# Shaping a minibinder against a DUF4174 protein

The target, a DUF4174 domain-containing protein from Winogradskyella: MKYLILIAVLSVSAISNSQELEKYKWSNRILLVVSKTETFNKAELQIKNLLLKPKELSERKLLIYRIHPNTYRIENSNDSDWIINSKLYKTYNAKDDEFKMVLIGLDGGIKLSQNDVLSTEALFSKIDSMPMRASELKNKQ

The starting minibinder, 90 residues long: MEERIRELREASGSEEEFKEAMVREFSRVVDEYLKVKPTLSEEARRLERDVKLIAETLPPMLENEPELKRTVKDIYSDMLQWWAERGGSL

Co-folded model of the target and the binder:
């Protein structure tokens, strides 16, 4: 019984994640900036500070998702319209924290999750330490 | 901060290098400011003054990059709004 329950829980989680972000697996890394309220200034400042570095974001294939309880938006996309969606918030902020940062790697796995801002330097250093990133840098030489 | 800007200029071999260094410094100060609790602390006030100085210096250097220039101005405006909403003053 425990084994069957564990399999079911893992299957549901995998299906949930793949439905929303599947198209980016092996194409992009994703930074989820999650906040409970739409006027949370830290989230806005964090995102805008990253947008000061468009070349560095592009080189790392990093997409920035702004996520609220019932909407999301991709901040560094040509189409910046808000999209109605409650699933991303429930999936990545189940505890309903005021603020959350989640980094998703190329393999679709969570590489970092925390409730505080992440400096641009720390974010890029985390990405640059990943094996797939090291391979990208070697191939560009 | 004035001294820091002078050091960046002296360390840069071109105006493009200086511009890039200034954007990097602005981002670093904003990151530090984001770590400070939204209070009237002396540290937050010093960081706000640093951001203000860079936000006044940097935009004239960004005439060829209007999106980046706008983002710099927007960050400063948002920091002022955030500060005011928490009972702070300039």
């Amino acid at each position: 019984m425990k084994y069957l329950i564990l399999i079911a829980v893992l299957s549901v989680s995998a299906i949930s994640n793949s439905q929303e972000l599947e198209k980016y697996k092996w194409s992009n890394r994703i930074l989820l900036v999650v906040s409970k309220t739409e006027t949370f200034n830290k989230a806005e400042l964090q995102i805008k500070n990253l947008l000061l570095k468009p070349k560095e974001l592009s080189e790392r294939k990093l997409l920035i998702y702004r996520i609220h309880p019932n909407t999301y938006r991709i901040e560094n996309s040509n189409d910046s319209d808000w999209i109605i969606n409650s699933k991303l918030y429930k999936t990545y902020n189940a505890k309903d924290d005021e603020f959350k940062m989640v980094l998703i790697g190329l393999d679709g796995g969570i590489k970092l999750s925390q409730n505080d801002v992440l400096s641009t330097e720390a974010l890029f250093s985390k990405i640059d330490s990943m094996p797939m990133r090291a391979s990208e840098l070697k191939n560009k030489q | 901060m004035e001294e820091r800007i002078r050091e960046l200029r002296e360390a840069s071999g071109s105006e493009e290098e200086f511009k890039e260094a200034m954007v990097r410094e602005f981002s670093r100060v904003v990151d530090e400011y984001l770590k400070v609790k939204p209070t009237l602390s002396e540290e937050a006030r010093r960081l706000e003054r640093d951001v203000k100085l860079i936000a006044e210096t940097l935009p004239p250097m960004l005439e060829n990059e209007p999106e980046l220039k706008r983002t710099v101005k927007d960050i400063y405006s948002d920091m002022l709004q955030w500060w005011a909403e928490r009972g702070g003053s300039l």

The site centers on a target helix that includes Asn41 through Leu52, where leucines lie among polar and charged side chains. Lys53 follows in a loop, and a separate stretch around Ser119 and Thr120 lies alongside. The binder faces this surface with its helices 2 and 4.

All structures and binding outcomes here are computed predictions, with no affinity measurements behind them. Each round mutates the parent sequence, meaning the best design so far, and its mutations are carried forward only if they improve on it.

## Helices 2 and 4 along the target helix

Round 1. Binder Leu34, in helix 2, rests against target Lys42, Leu45 and Gln46. What does L34F do?

Result: The variant is predicted to bind more weakly, and it has no reliable placement on the target. Phenylalanine is still hydrophobic, so the trouble may be the fit of a larger, flat ring.

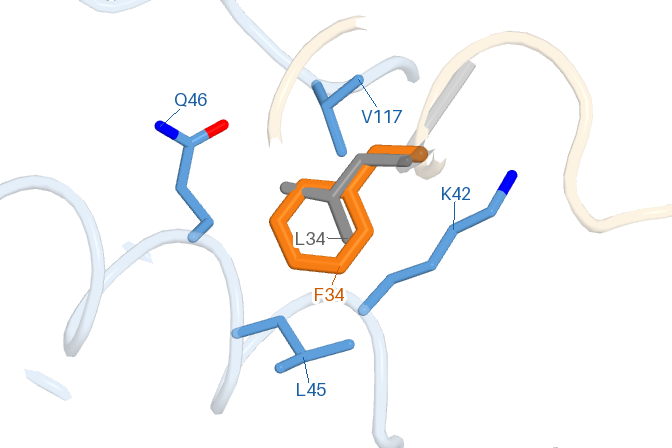
L34F is overlaid on the parent pose, with the old side chain in gray, the new one in orange, and target Lys42, Leu45, Gln46 and Val117 in blue. Each close-up shows one of several predicted models, with close polar atoms joined by dashes; the text counts only contacts that most of the models share.

Round 2. In binder helix 4, Trp82 lies against target Lys42. How does W82K fare?

Result: Binding is predicted to be much weaker, with no clear bound arrangement. An aromatic ring can cover the hydrocarbon part of a lysine, whereas a second lysine probably gives less cover and repels it.

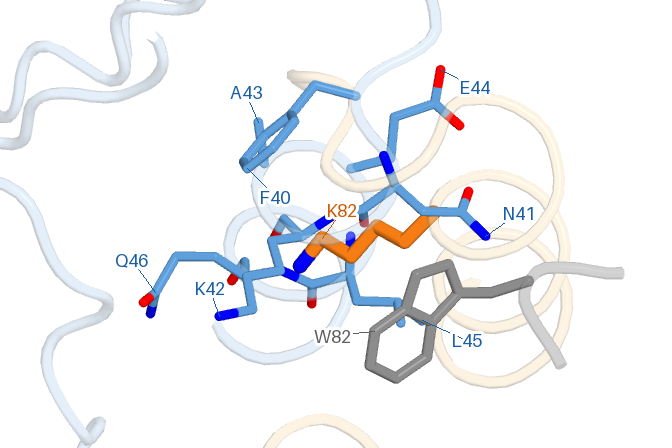
W82K is overlaid on the parent pose beside target Phe40 through Gln46.

Round 3. Binder Val30, in helix 2, touches target Asn49, while Ile75, in helix 4, meets target Leu45, Lys48 and Leu52. What follows from V30E with I75A?

Result: This variant is predicted to bind much more weakly, and its position is uncertain. Burying a charge and shrinking a hydrophobic side chain could each be costly, but their effects cannot be separated here.

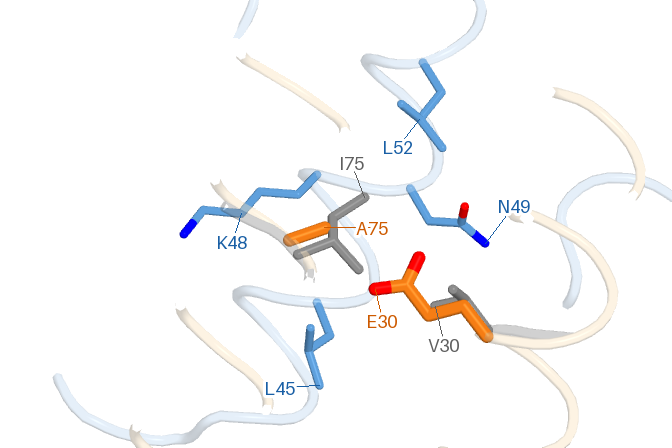
V30E and I75A are overlaid on the parent pose near target Leu45, Lys48, Asn49 and Leu52.

Round 4. Binder Leu34 contacts target Lys42, Leu45 and Gln46, and Leu68, in helix 4, contacts target Leu52. What happens with L34W and L68T together?

Result: The prediction is weaker binding, without a well-defined complex. Tryptophan may crowd its neighbors, threonine may cover Leu52 poorly, or both.

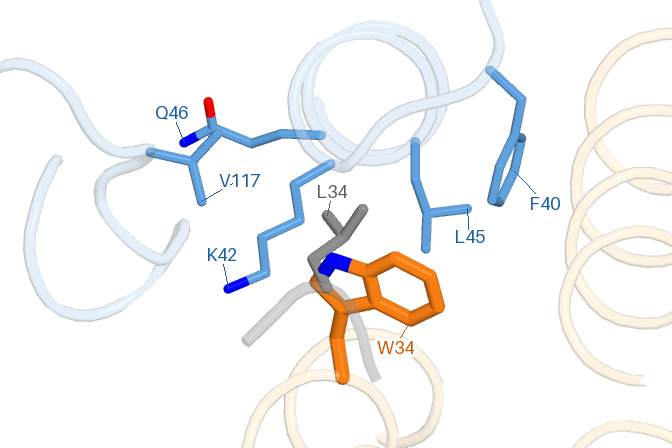
L34W is shown with target Phe40, Lys42, Leu45, Gln46 and Val117.

Round 5. Thr71, in binder helix 4, sits against target Lys48 and Leu52. What is the effect of T71W?

Result: The mutant is predicted to bind much more weakly and cannot be placed with confidence. The helices probably lie too close here to admit so large a ring.

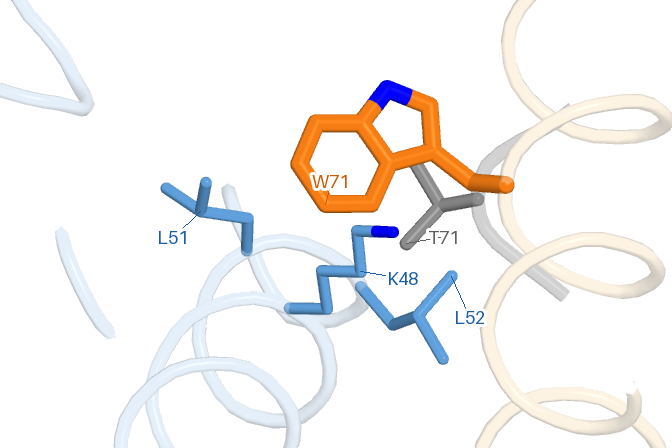
T71W is shown with target Lys48, Leu51 and Leu52.

Round 6. Binder Val30 leans on target Asn49. How does V30S compare with the parent sequence?

Result: Much weaker binding is predicted, and no dependable pose emerges. Although asparagine is polar, valine's nonpolar bulk seems to suit this spot, which is also consistent with round 3.

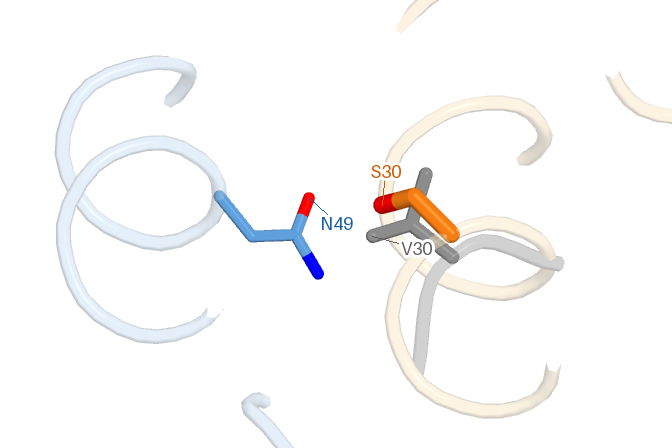
V30S is overlaid on the parent pose next to target Asn49.

Round 7. Ser27, in binder helix 2, hydrogen-bonds to target Asn49 and Lys53, and its backbone also bonds to Asn49. What does S27K do?

Result: It is predicted to bind much more weakly, with the complex left unresolved. Lysine is likely too long to reproduce serine's close hydrogen bonds, and it brings positive charge near Lys53.

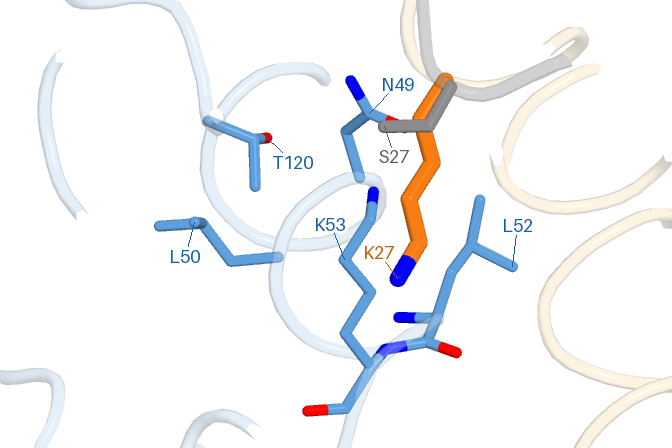
S27K is overlaid on the parent pose near target Asn49, Leu52, Lys53 and Thr120.

## Around target Asn41 and Lys42

Round 8. Binder Lys37, in the loop after helix 2, has no steady contact with the target. What comes of K37Y?

Result: The variant is predicted to bind much more tightly and becomes the parent sequence. Tyr37 hydrogen-bonds to target Asn41 and lies against Asn41 and Lys42, while binder Trp82 gains its own hydrogen bond to Asn41. Tyrosine plausibly suits this patch by combining a broad ring with a polar tip, and the mutation also removes a positive charge near Lys42.

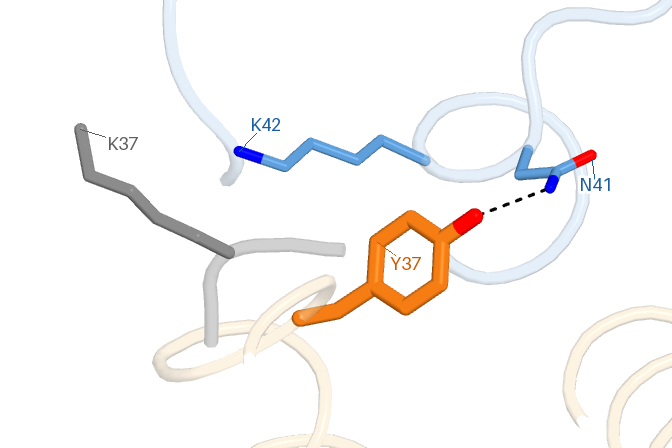
K37Y is shown with target Asn41 and Lys42.

Round 9. In binder helix 4, Asp78 forms a salt bridge with target Lys48. Its neighbor Met79, which touches target Leu45 in the starting design, now has no steady contact. How do D78I and M79V fare together?

Result: Tighter binding is predicted, and both mutations join the parent sequence. Ile78 nestles against target Asn41, Glu44 and Leu45, while Val79 makes no lasting contact. Binder Asp74 takes up a salt bridge with Lys48, Tyr37 reaches target Leu45, and Thr71 reaches target Leu51. Meanwhile, binder Val30 and Ile75 lose touch with Leu45, and Trp82 loses its hydrogen bond. Replacing a negative charge near Glu44 with hydrophobic packing may explain the gain, though neither mutation is tested alone.

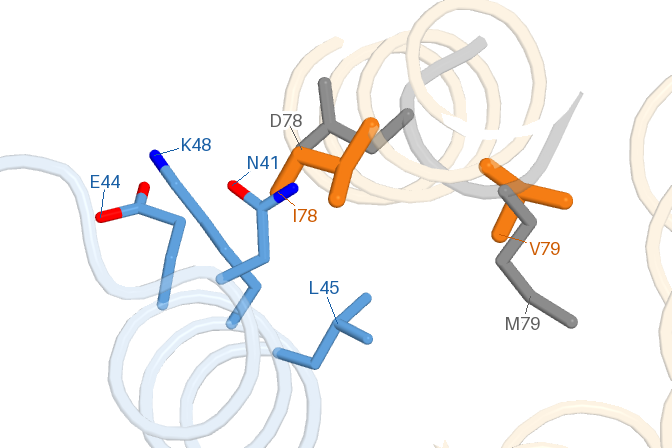
D78I and M79V are shown with target Asn41, Glu44, Leu45 and Lys48.

## Helix 2, its adjoining loop and helix 3

Round 10. Binder Asp31, in helix 2, touches target Ser119 and hydrogen-bonds to Asn49 and to the side chain and backbone of Thr120. Binder Leu34 contacts target Lys42, Leu45, Gln46 and Val117. What do D31E and L34Q do?

Result: The double mutant is predicted to bind much more weakly. Glu31 keeps the hydrogen bonds but leaves Ser119, and Gln34 touches only Lys42, bonding to its backbone. The binder shifts, parting its Val30 from target Asn49 and its Tyr33 from target Leu45, and breaking the bond from its Tyr37 to Asn41. A longer acid, lost hydrophobic packing or both may move it out of register.

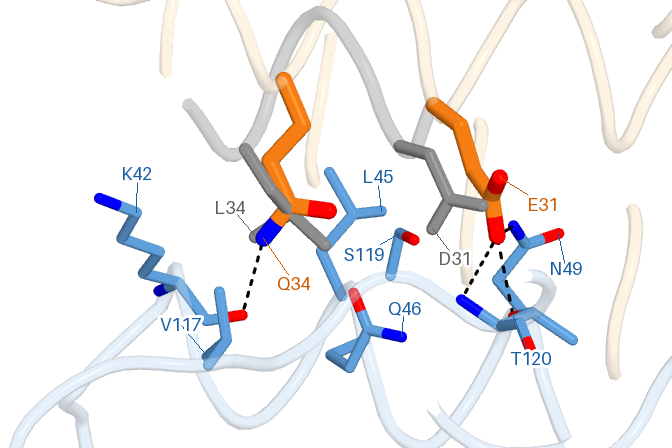
D31E and L34Q are shown with target Lys42, Leu45, Gln46, Asn49, Val117, Ser119 and Thr120.

Round 11. Ile54, in binder helix 3, has no regular partner on the target. What is the effect of I54L?

Result: Predicted binding is about the same, so the parent sequence stays. Leu54 likewise has no steady target contact, although binder Thr71 loses touch with target Leu51. A conservative swap away from the interface probably matters little.

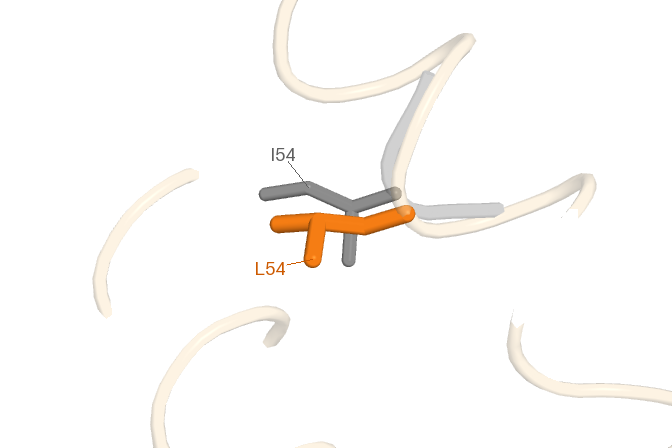
I54L is shown with no target residue close enough to draw.

Round 12. Binder Tyr37 hydrogen-bonds to target Asn41 and covers Asn41, Lys42 and Leu45. How does Y37D fare?

Result: The variant is predicted to bind much more weakly and lacks a reliable pose. Aspartate could in principle attract Lys42, but that apparently cannot replace the ring's reach and packing.

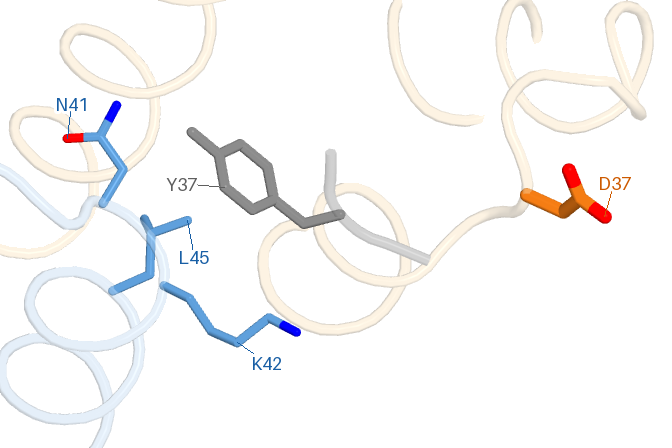
Y37D is overlaid on the parent pose beside target Asn41, Lys42 and Leu45.

Round 13. Arg24, in binder helix 2, makes no sustained target contact. What follows from R24D?

Result: The mutant is predicted to bind more tightly and is the new parent sequence. Asp24 forms a salt bridge with target Lys53, while binder Ser27 loses its side-chain hydrogen bond to target Asn49. Pairing opposite charges at the rim likely outweighs that loss.

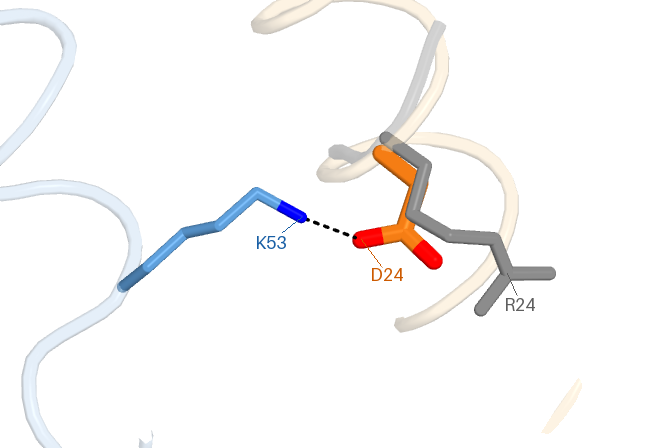
R24D is shown with target Lys53.

## Around target Asn49 and its flanks

Round 14. Binder Ile75 now lies against target Lys48 and Leu52. What does I75W do?

Result: Binding is predicted to be much weaker, with no convincing placement. As at position 71, a helical turn away, tryptophan probably overfills the space between the helices.

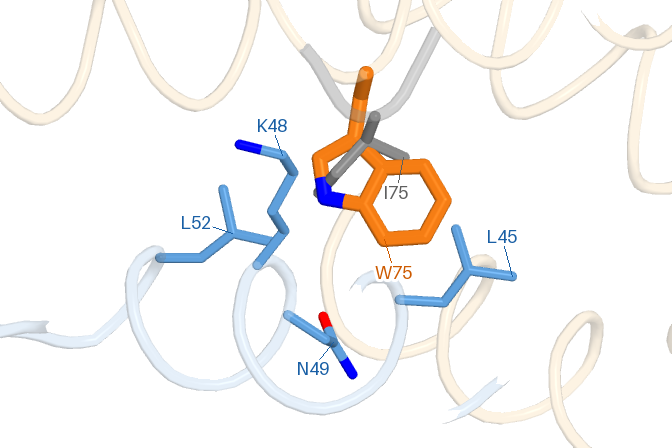
I75W is shown with target Leu45, Lys48, Asn49 and Leu52.

Round 15. Binder Asp31 hydrogen-bonds to target Asn49 and Thr120 and touches Ser119. What comes of D31T?

Result: This variant is predicted to bind much more weakly, and its pose is uncertain. Threonine's lone hydroxyl probably cannot bridge the two target segments as a carboxylate does.

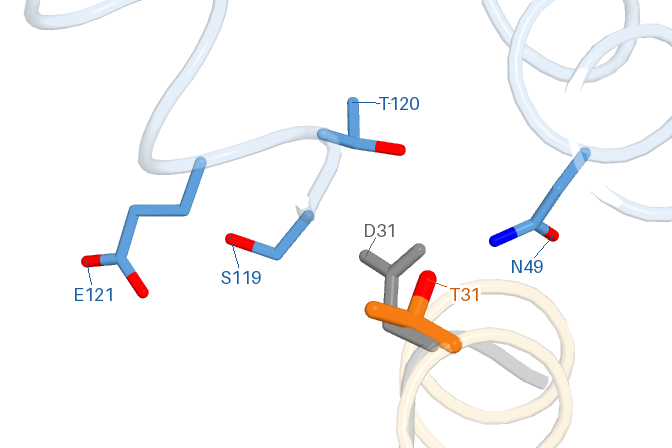
D31T is overlaid on the parent pose near target Asn49, Ser119, Thr120 and Glu121.

Round 16. Binder Asp24 has a salt bridge to target Lys53. How does D24K compare?

Result: Weaker binding is predicted. Lys24 finds no steady partner, though binder Ser27 regains its hydrogen bond to target Asn49. Both lysine and arginine trail aspartate here, which suggests that charge is the deciding feature.

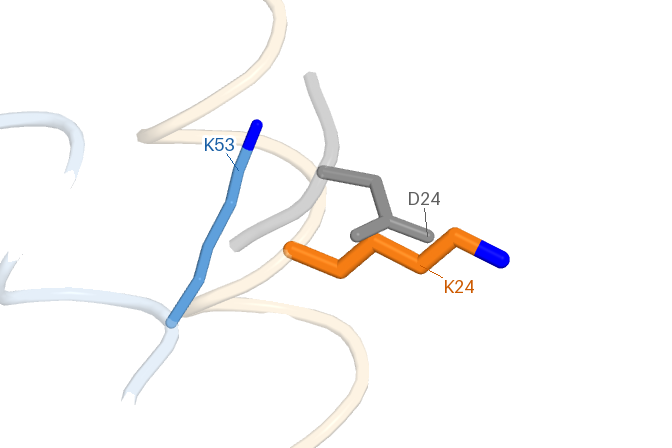
D24K is shown with target Lys53.

Round 17. Binder Asp31 engages target Asn49, Ser119 and Thr120, while binder Leu34 meets target Lys42, Leu45, Gln46 and Val117. What happens with D31N and L34W?

Result: The pair is predicted to bind much more weakly, with no trustworthy bound structure. Asparagine gives up the charge and swaps a hydrogen-bond acceptor for a donor, and tryptophan may be too bulky. Either could contribute.

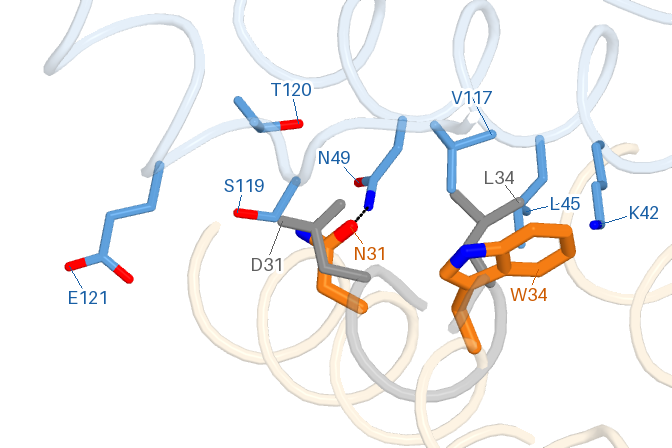
D31N and L34W are shown with target Lys42, Leu45, Asn49, Val117, Ser119 and Thr120.

Round 18. Binder Asp31 contacts target Asn49, Ser119 and Thr120, and binder Tyr37 contacts target Asn41, Lys42 and Leu45. What is the effect of D31T with Y37E?

Result: The prediction is much weaker binding, without a settled pose. D31T causes a large loss by itself in round 15, so the share of Y37E is unclear, though removing the ring probably hurts too.

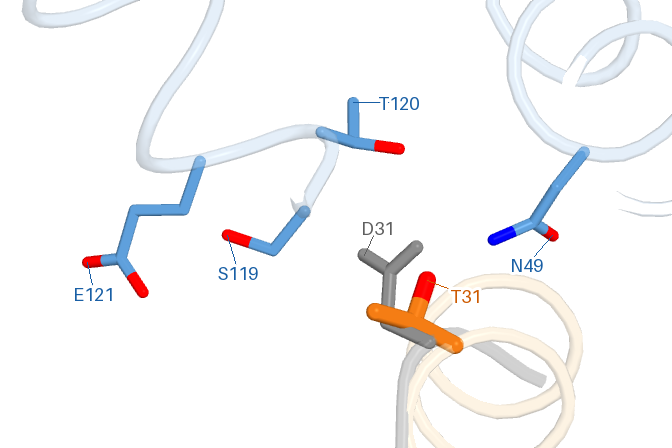
D31T is overlaid on the parent pose beside target Asn49, Ser119, Thr120 and Glu121.

## The whole interface

The best design carries R24D, K37Y, D78I and M79V. It is predicted to bind much more tightly than the start, with a confidently modelled interface.

Its sequence: MEERIRELREASGSEEEFKEAMVDEFSRVVDEYLKVYPTLSEEARRLERDVKLIAETLPPMLENEPELKRTVKDIYSIVLQWWAERGGSL

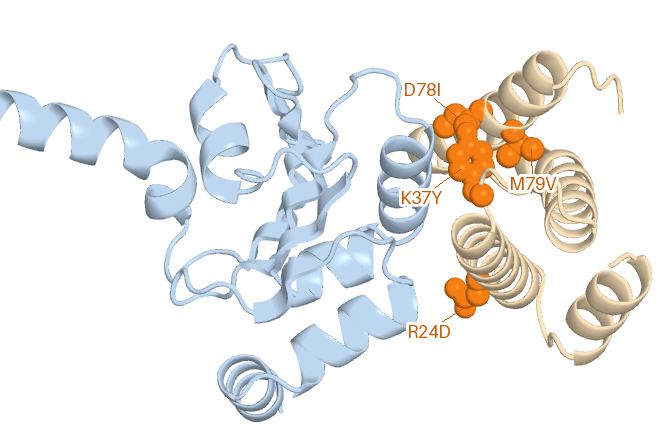
The whole final complex shows the target in pale blue and the binder in pale orange, with side chains that differ from the start as orange spheres.

Along binder helix 2, the predictions favor a small polar Ser27 and a nonpolar Val30 beside target Asn49, with Asp31 linking that asparagine to target Thr120. They favor leucine at binder position 34, against target Lys42, Leu45, Gln46 and Val117. At the edges, they favor tyrosine at position 37, facing target Asn41 and Lys42, and a negative charge at position 24, facing target Lys53.

In the best model, binder Phe26, Leu68, Thr71 and Ile75 surround target Leu52, and binder Asp74 pairs with target Lys48. Hydrophobic Ile78, tested only together with Val79, is favored opposite target Glu44 and Leu45. Tryptophan is preferred to lysine at binder position 82, although it has no steady contact in the final complex.

The predictions argue against lysine at binder positions 24, 27 and 82, bulky rings at 34, 71 and 75, serine at 30 and an acid at 37. They also disfavor every variant tried that replaces Asp31, though only threonine is tested alone.